# Antibody side chains at the surface of a RING-type E3 ligase

An arginine, just past the last cysteine of a RING-type E3 ubiquitin transferase from Pentapetalae, lay between the heavy chain (HC) and light chain (LC) of a designed antibody Fv. All structures and binding effects described here came from computer models of the interface, not from measurement.

Target sequence: MVPASTEAIVSLPKKKEDGDEIESCSVCLEELPVGAVVSTLPCSHVFHSDCILKWLNKSHYCPICRFEMPIDE

Starting Fv: VH: EVQLVESGGGLVQPGGSLRLSCVASGFTFSDHEMNWVRQAPGKGLEWLSYIHGSGGTAYYADSVKGRFTISRDNAKNSMYLQMNSLRAEDTAVYYCVRFRSSSPSGSGDPLKVSWGQGTLVTVSS VL: DIVMTQSPLSLPVTPGEPASISCRSSQSLLMAGYNQLDWYLQKPGQSPQLLIYLASRRASGVPDRFSGSGSGTDFTLKISRVEAEDVGVYYCMQVADDITFGQGTRLEIK

The two are predicted to dock like this:
Amino acid sequence: MVPASTEAIVSLPKKKEDGDEIESCSVCLEELPVGAVVSTLPCSHVFHSDCILKWLNKSHYCPICRFEMPIDE
Amino acid sequence: EVQLVESGGGLVQPGGSLRLSCVASGFTFSDHEMNWVRQAPGKGLEWLSYIHGSGGTAYYADSVKGRFTISRDNAKNSMYLQMNSLRAEDTAVYYCVRFRSSSPSGSGDPLKVSWGQGTLVTVSS
Amino acid sequence: DIVMTQSPLSLPVTPGEPASISCRSSQSLLMAGYNQLDWYLQKPGQSPQLLIYLASRRASGVPDRFSGSGSGTDFTLKISRVEAEDVGVYYCMQVADDITFGQGTRLEIK
Repeated sequence: MVPASTEAIVSLPKKKEDGDEIESCSVCLEELPVGAVVSTLPCSHVFHSDCILKWLNKSHYCPICRFEMPIDE
Repeated sequence: EVQLVESGGGLVQPGGSLRLSCVASGFTFSDHEMNWVRQAPGKGLEWLSYIHGSGGTAYYADSVKGRFTISRDNAKNSMYLQMNSLRAEDTAVYYCVRFRSSSPSGSGDPLKVSWGQGTLVTVSS
Repeated sequence: DIVMTQSPLSLPVTPGEPASISCRSSQSLLMAGYNQLDWYLQKPGQSPQLLIYLASRRASGVPDRFSGSGSGTDFTLKISRVEAEDVGVYYCMQVADDITFGQGTRLEIK
């Protein structure tokens, strides 16, 4: 397994959910309450930032479409 | 149409070496990781190795680490498996595989999985 | 390595009857909310072909009698009505770590 590059991980945009209702993250099966931090990959797929960060530290793929994030070479 | 064609299989004695080739067409080869998978006669599938699209990073299953080397030449749309110190248990059909993946260039269908026809390696005295 | 265990290893089925194949992983395959498990069918004399990806999504051209379910460590492939063309060996494959396959389930017509 090849992790995403350190630069790609630290540069990943983080955004707080500002909706008026609690959303469930269809990706990690956890609720996305107002103020939850999410990240969007270049393939446009959205995840809880903590969930995708843990994954990208061991794998450089989008969990949905396997879009390849940059790696350190 | 995506095509993967393996070659280089054959009969070899234990301790010998063999180099397999895989020629790819129908997609932007350098955008995609490539894999080797083998299947011993009458047995299941075994993943062996992965190489990143750039050719700079590779990973190996413990069963072949240190004996096999994966490489690629993106200018020739080709991937290789150098197999050294061959053993009888390496007897198998060897497949070149592109599993599900996508890349920034947007080439190919990310859900497309392609396997070559396989090339037989027989390690026998 | 994540060990993938299939059950049963041999599955004789009467045509028209349902079939069910179990796959268990030694570790959770649920990564960022998605189960990193694919199912393959290898028909006699052919290379493997993708049936199901992300545990439950059918690949293009796969008949709807095939369905996948499960999450975490326990997964199931079901065929609602087995046809003669479904004969072959079924493999689960994980992509949550370095790829590993189950041992295969040989589906045969009896």

Residues were numbered sequentially along each chain, and those without an HC or LC label belong to the target. Each round mutated the incumbent, the best design up to that point, and was compared with it.

## The CDR2 face of the HC and the loops of the LC

Round 1 combined HC T57Y/LC G33F. The threonine had rested against Val2, and the glycine had shared a backbone hydrogen bond with Val27. The pair was expected to reduce affinity sharply and was dropped. No reliable pose emerged; either aromatic ring might have crowded its site.

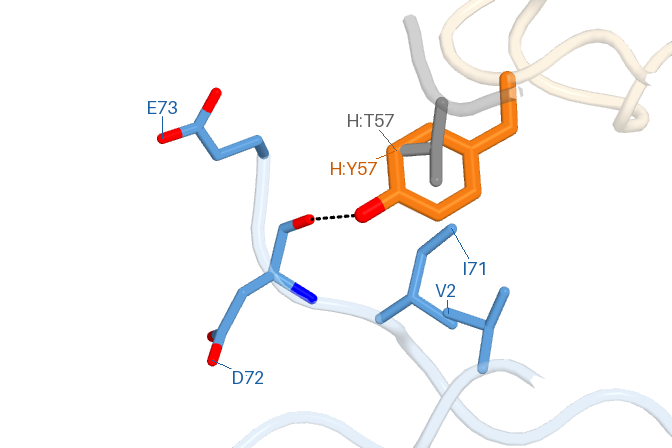
HC T57Y is shown near Val2, Ile71 and Glu73, with the old side chain gray, the new one orange and target residues blue. These views use one predicted model apiece and draw its polar contacts as dashes; the discussion ignores those that don't recur across predictions.

In round 2, HC Y59T replaced a tyrosine that lay against Met1 and Val2 and hydrogen-bonded to the Met1 backbone. An enhancement of affinity was expected, and this variant became the incumbent. Thr59 only grazed Val2, so the contacts did not explain the gain, though the ring was evidently dispensable.

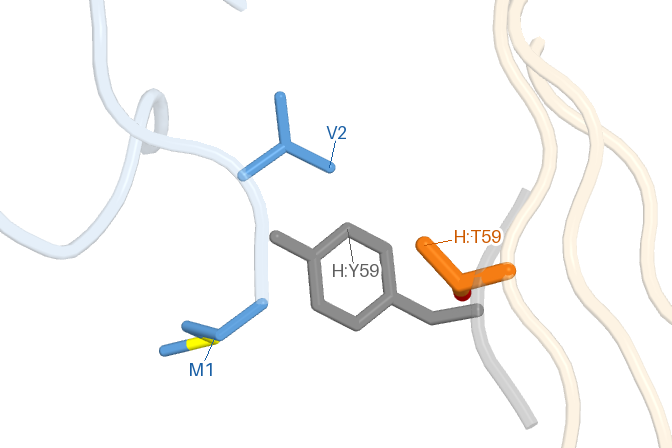
HC Y59T is shown beside Met1 and Val2.

Round 3 introduced LC D97Y/D98R. Asp97 of the LC had brushed Met1, while its neighbor hydrogen-bonded to the Met1 backbone. Expected affinity fell steeply, and the variant was discarded. It could not be placed with confidence. Exchanging two acids for bulk and positive charge may have been unfavorable near Lys58 and the target's amino terminus.

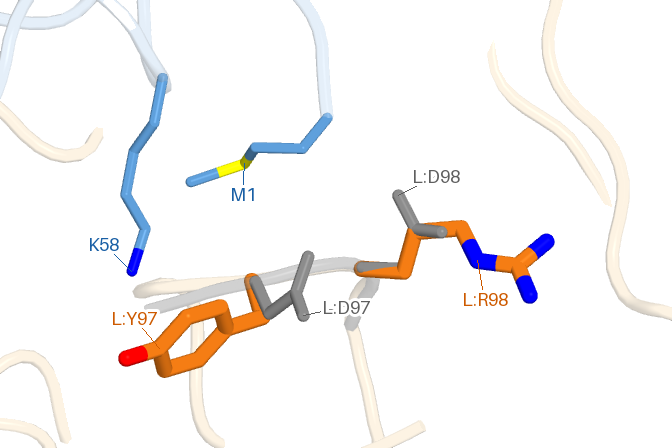
LC D97Y/D98R is overlaid on the earlier pose, near Met1 and Lys58.

LC V95F, in round 4, enlarged a side chain that packed against Arg66. It was expected to enhance affinity and joined HC Y59T in the incumbent. The phenylalanine kept the same partner, probably offering a broader surface to the arginine's long chain and flat, charged tip.

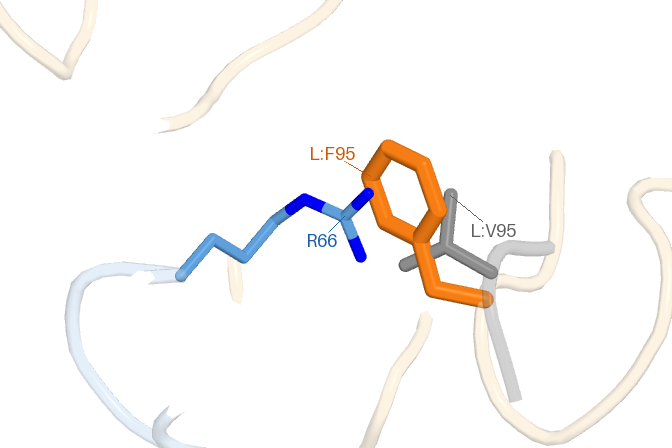
LC V95F is shown against Arg66.

## HC CDR3 and the segment around Arg66

Round 5 tested HC S102A. The serine had made backbone-to-backbone hydrogen bonds with Arg66 and Glu68, and a further bond to the Phe67 backbone. Expected affinity was essentially unchanged, so the incumbent stood. The alanine paired with the Cys65 backbone instead and packed on Cys65 and Phe67, while HC Pro104 lost Phe67. One set of contacts appeared to substitute for another.

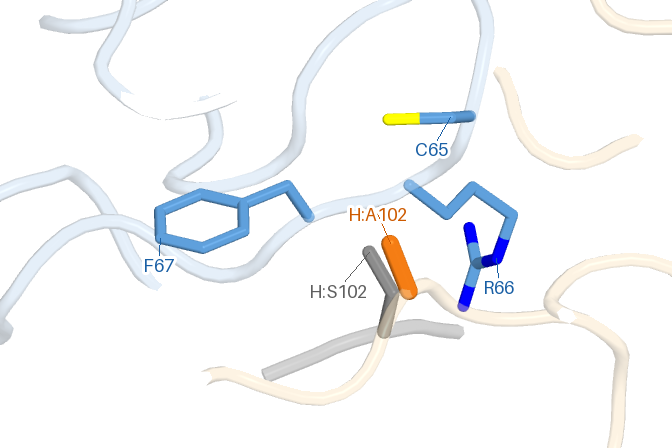
HC S102A is shown with Cys65, Arg66 and Phe67.

Round 6 replaced the same backbone-bonded serine through HC S102N. This too was expected to leave affinity about level and was not retained. The asparagine preserved the pairing with Arg66 and Glu68 and leaned on Cys65 and Phe67. Together, the two rounds suggested that the main chain mattered more here than the hydroxyl.

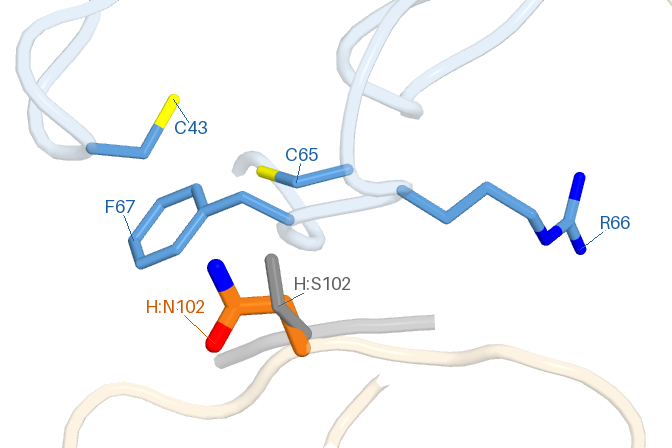
HC S102N is shown with Cys43, Cys65, Arg66 and Phe67.

## The patch around Pro63 and the HC contacts across from it

In round 7, LC A32S/Q36E altered an alanine that packed on Pro63 and a glutamine that hydrogen-bonded to the Pro63 backbone. A large reduction in affinity was expected, and the pair was set aside. The pose was uncertain. A hydroxyl may have suited the nonpolar patch poorly, or glutamate may have failed to replace the glutamine as a hydrogen-bond donor.

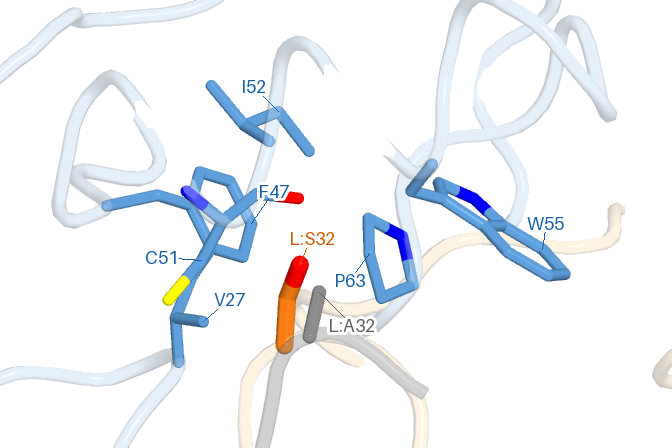
LC A32S is overlaid on the earlier pose, among Phe47, Cys51, Ile52, Trp55 and Pro63.

Round 8 examined HC E33S. The glutamate had packed on and hydrogen-bonded to Tyr61 and formed a salt bridge with Arg66, but it also sat close to the like-charged Glu68. No appreciable change in affinity was expected, and the incumbent remained. The serine hydrogen-bonded to Tyr61 and Glu68, HC Tyr50 and His52 gained packing on His60, and HC Arg100 lost its bond to Arg66. Relief of repulsion plausibly offset the lost salt bridge.

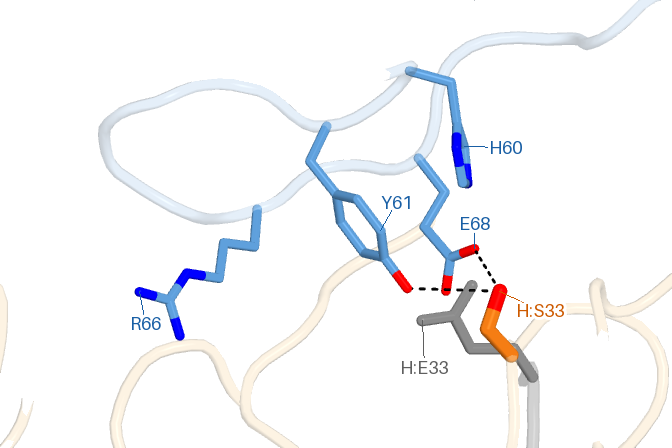
HC E33S is shown with His60, Tyr61, Arg66 and Glu68.

LC A32V/L54K, in round 9, changed the alanine against Pro63 and a leucine against Ile64. The combination was expected to reduce affinity greatly and went no further. Modelling gave no dependable arrangement. Valine might have been too wide for the alanine's place, or lysine too polar for Ile64.

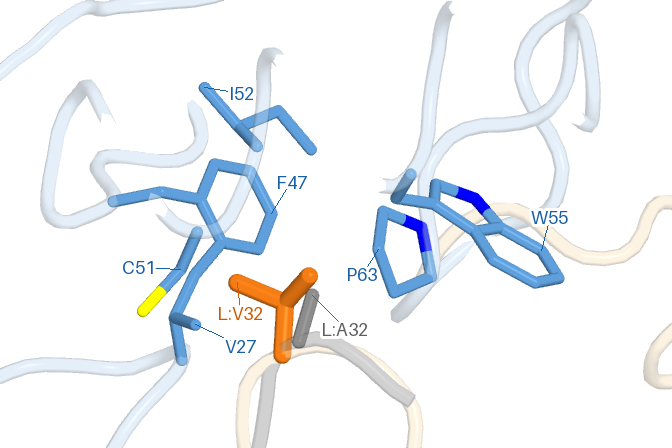
LC A32V is overlaid on the earlier pose, among Val27, Phe47, Ile52, Trp55 and Pro63.

Round 10 applied HC T59M to a threonine that only skimmed Met1 and Val2. Expected affinity held steady, and threonine was kept. The methionine packed on Val2, while HC CDR3 traded contacts with Arg66, Phe67 and Glu68 for ones with Ile64 and Cys65. This position seemed to accommodate either non-aromatic side chain.

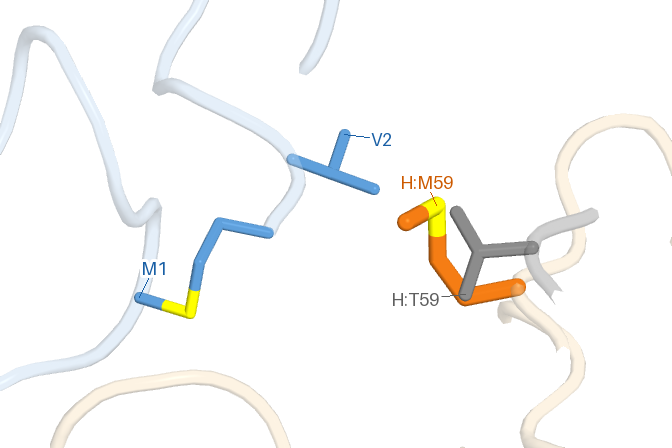
HC T59M is shown beside Met1 and Val2.

Round 11 paired HC S102Y/LC G33F. The serine had bonded to the backbone from Arg66 to Glu68, and the glycine by then touched Ser26 and Val27 only lightly. A severe loss of affinity was expected, and neither mutation was kept. No trustworthy pose was found. LC G33F had also featured in round 1, which made it a suspect without clearing the tyrosine.

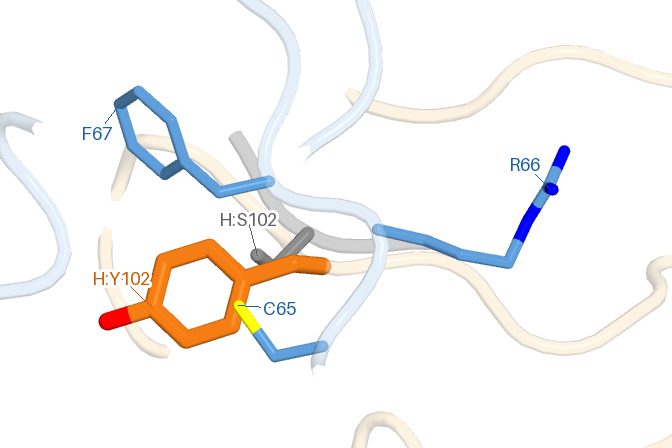
HC S102Y is shown near Cys65, Arg66 and Phe67.

Round 12 made the single mutation LC G33D at that same glycine beside Ser26 and Val27. It was expected to reduce affinity drastically, leaving the incumbent in place. The binding mode was again unresolved. All three variants lacking this glycine had fared badly, suggesting that the loop had no room for a side chain or needed glycine's backbone freedom.

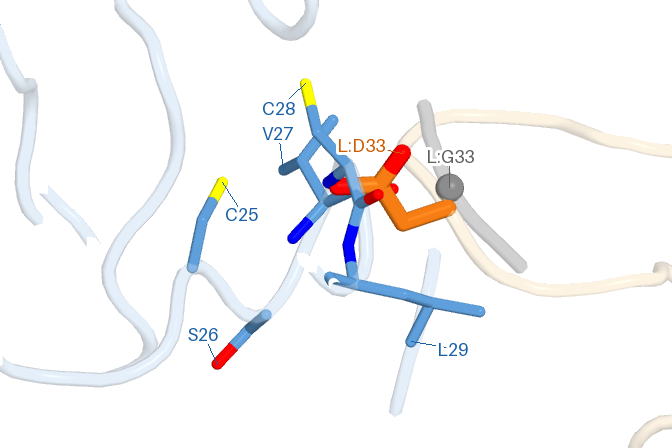
LC G33D is overlaid on the earlier pose, beside the stretch from Cys25 to Leu29.

## The surroundings of Glu68, Ile64 and Lys58

Round 13 joined HC E33S/G53K, replacing the glutamate that contacted Tyr61 and Arg66 and a glycine with no stable target contact. The pair was expected to enhance affinity and became the incumbent. HC Ser33 hydrogen-bonded to Glu68, which the lysine just reached. HC Tyr50 gained bonds to His60 and Glu68 and packed on Tyr61, although HC CDR3 lost backbone bonds to Arg66 and Glu68. Because E33S alone had been neutral, the lysine appeared to supply the gain in this background, perhaps by attraction to Glu68. It was never tested alone.

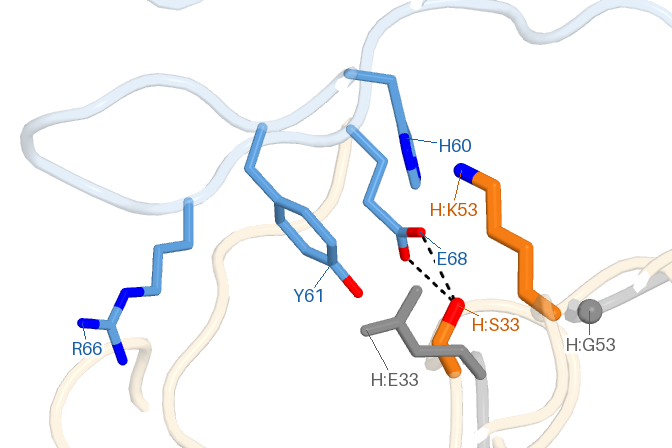
HC E33S/G53K is shown with His60, Tyr61, Arg66 and Glu68.

In round 14, HC S33N/LC L54A changed the serine bonded to Glu68 and the leucine packed on Ile64. Affinity was expected to drop substantially, and the pair was rejected. The asparagine bonded to Tyr61 and Glu68, and HC Lys53 formed a salt bridge with Glu68. However, the alanine made no lasting contact, HC Tyr50 lost its bond to Glu68, and HC CDR3 lost contacts with Cys65 and Arg66. Uncovering Ile64 was a plausible cause, but the two mutations were not separated.

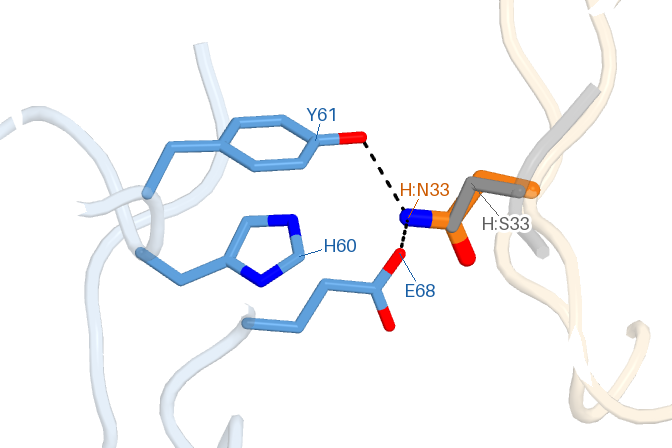
HC S33N is shown with His60, Tyr61 and Glu68.

Round 15 tested LC A96Q, at an alanine whose backbone hydrogen-bonded to Lys58. The mutation was expected to reduce affinity and was not adopted. The glutamine packed on Trp55, but the Lys58 bond disappeared, LC Gln36 and Asp38 released Arg66, and LC Ala32 lost Ile52. The longer side chain probably shifted the LC away from several useful partners.

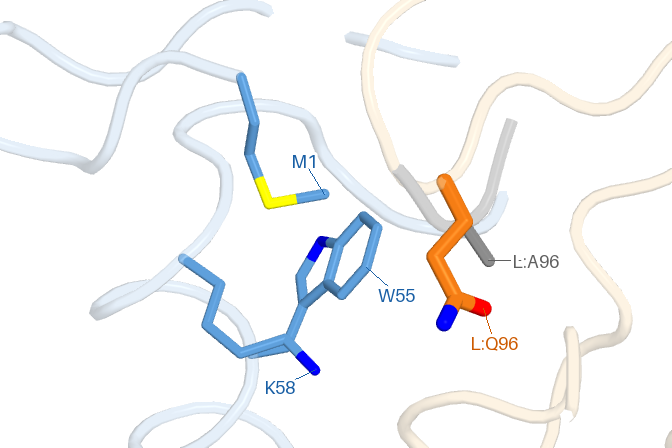
LC A96Q is shown with Met1, Trp55 and Lys58.

## The assembled interface

The best design overall came from round 13 and carried HC E33S/G53K/Y59T and LC V95F. Its interface was modelled with confidence, and its expected affinity was far above that of the starting Fv.

Final Fv: VH: EVQLVESGGGLVQPGGSLRLSCVASGFTFSDHSMNWVRQAPGKGLEWLSYIHKSGGTATYADSVKGRFTISRDNAKNSMYLQMNSLRAEDTAVYYCVRFRSSSPSGSGDPLKVSWGQGTLVTVSS VL: DIVMTQSPLSLPVTPGEPASISCRSSQSLLMAGYNQLDWYLQKPGQSPQLLIYLASRRASGVPDRFSGSGSGTDFTLKISRVEAEDVGVYYCMQFADDITFGQGTRLEIK

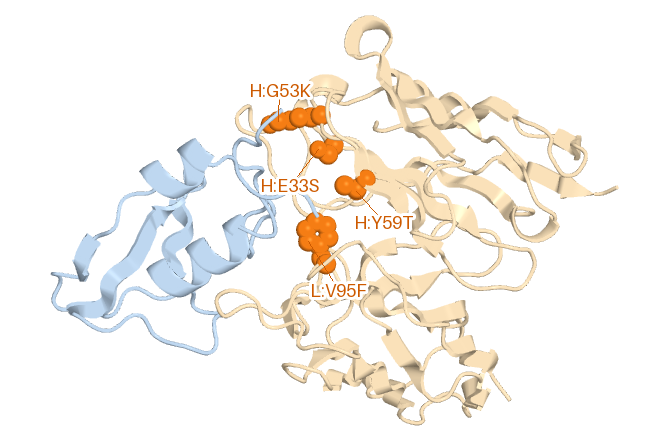
The whole final complex is shown with the target pale blue, the binder pale orange and the side chains that differ from the start as orange spheres.

The predictions favored surrounding Arg66 with an aromatic ring at LC position 95, alongside the polar Gln36 and acidic Asp38 of the LC. Near Glu68, they favored a small hydrogen-bonding residue at HC 33 together with lysine at HC 53, with HC Tyr50 bridging His60 and Glu68. Threonine or methionine suited HC 59 better than the original tyrosine, and HC 102 accepted serine, alanine or asparagine, each bonding through its backbone.

On the nonpolar side, the favored design kept LC Met31 on Trp55, LC Ala32 and Tyr34 on Phe47 and Pro63, and LC Leu54 on Ile64. The clearest changes to avoid were adding a side chain at LC Gly33 and lengthening LC Ala96. Replacing LC Ala32, Gln36, Leu54, Asp97 or Asp98, or putting tyrosine at HC 57 or 102, also accompanied large predicted losses, although only in paired mutations that left the individual effects uncertain.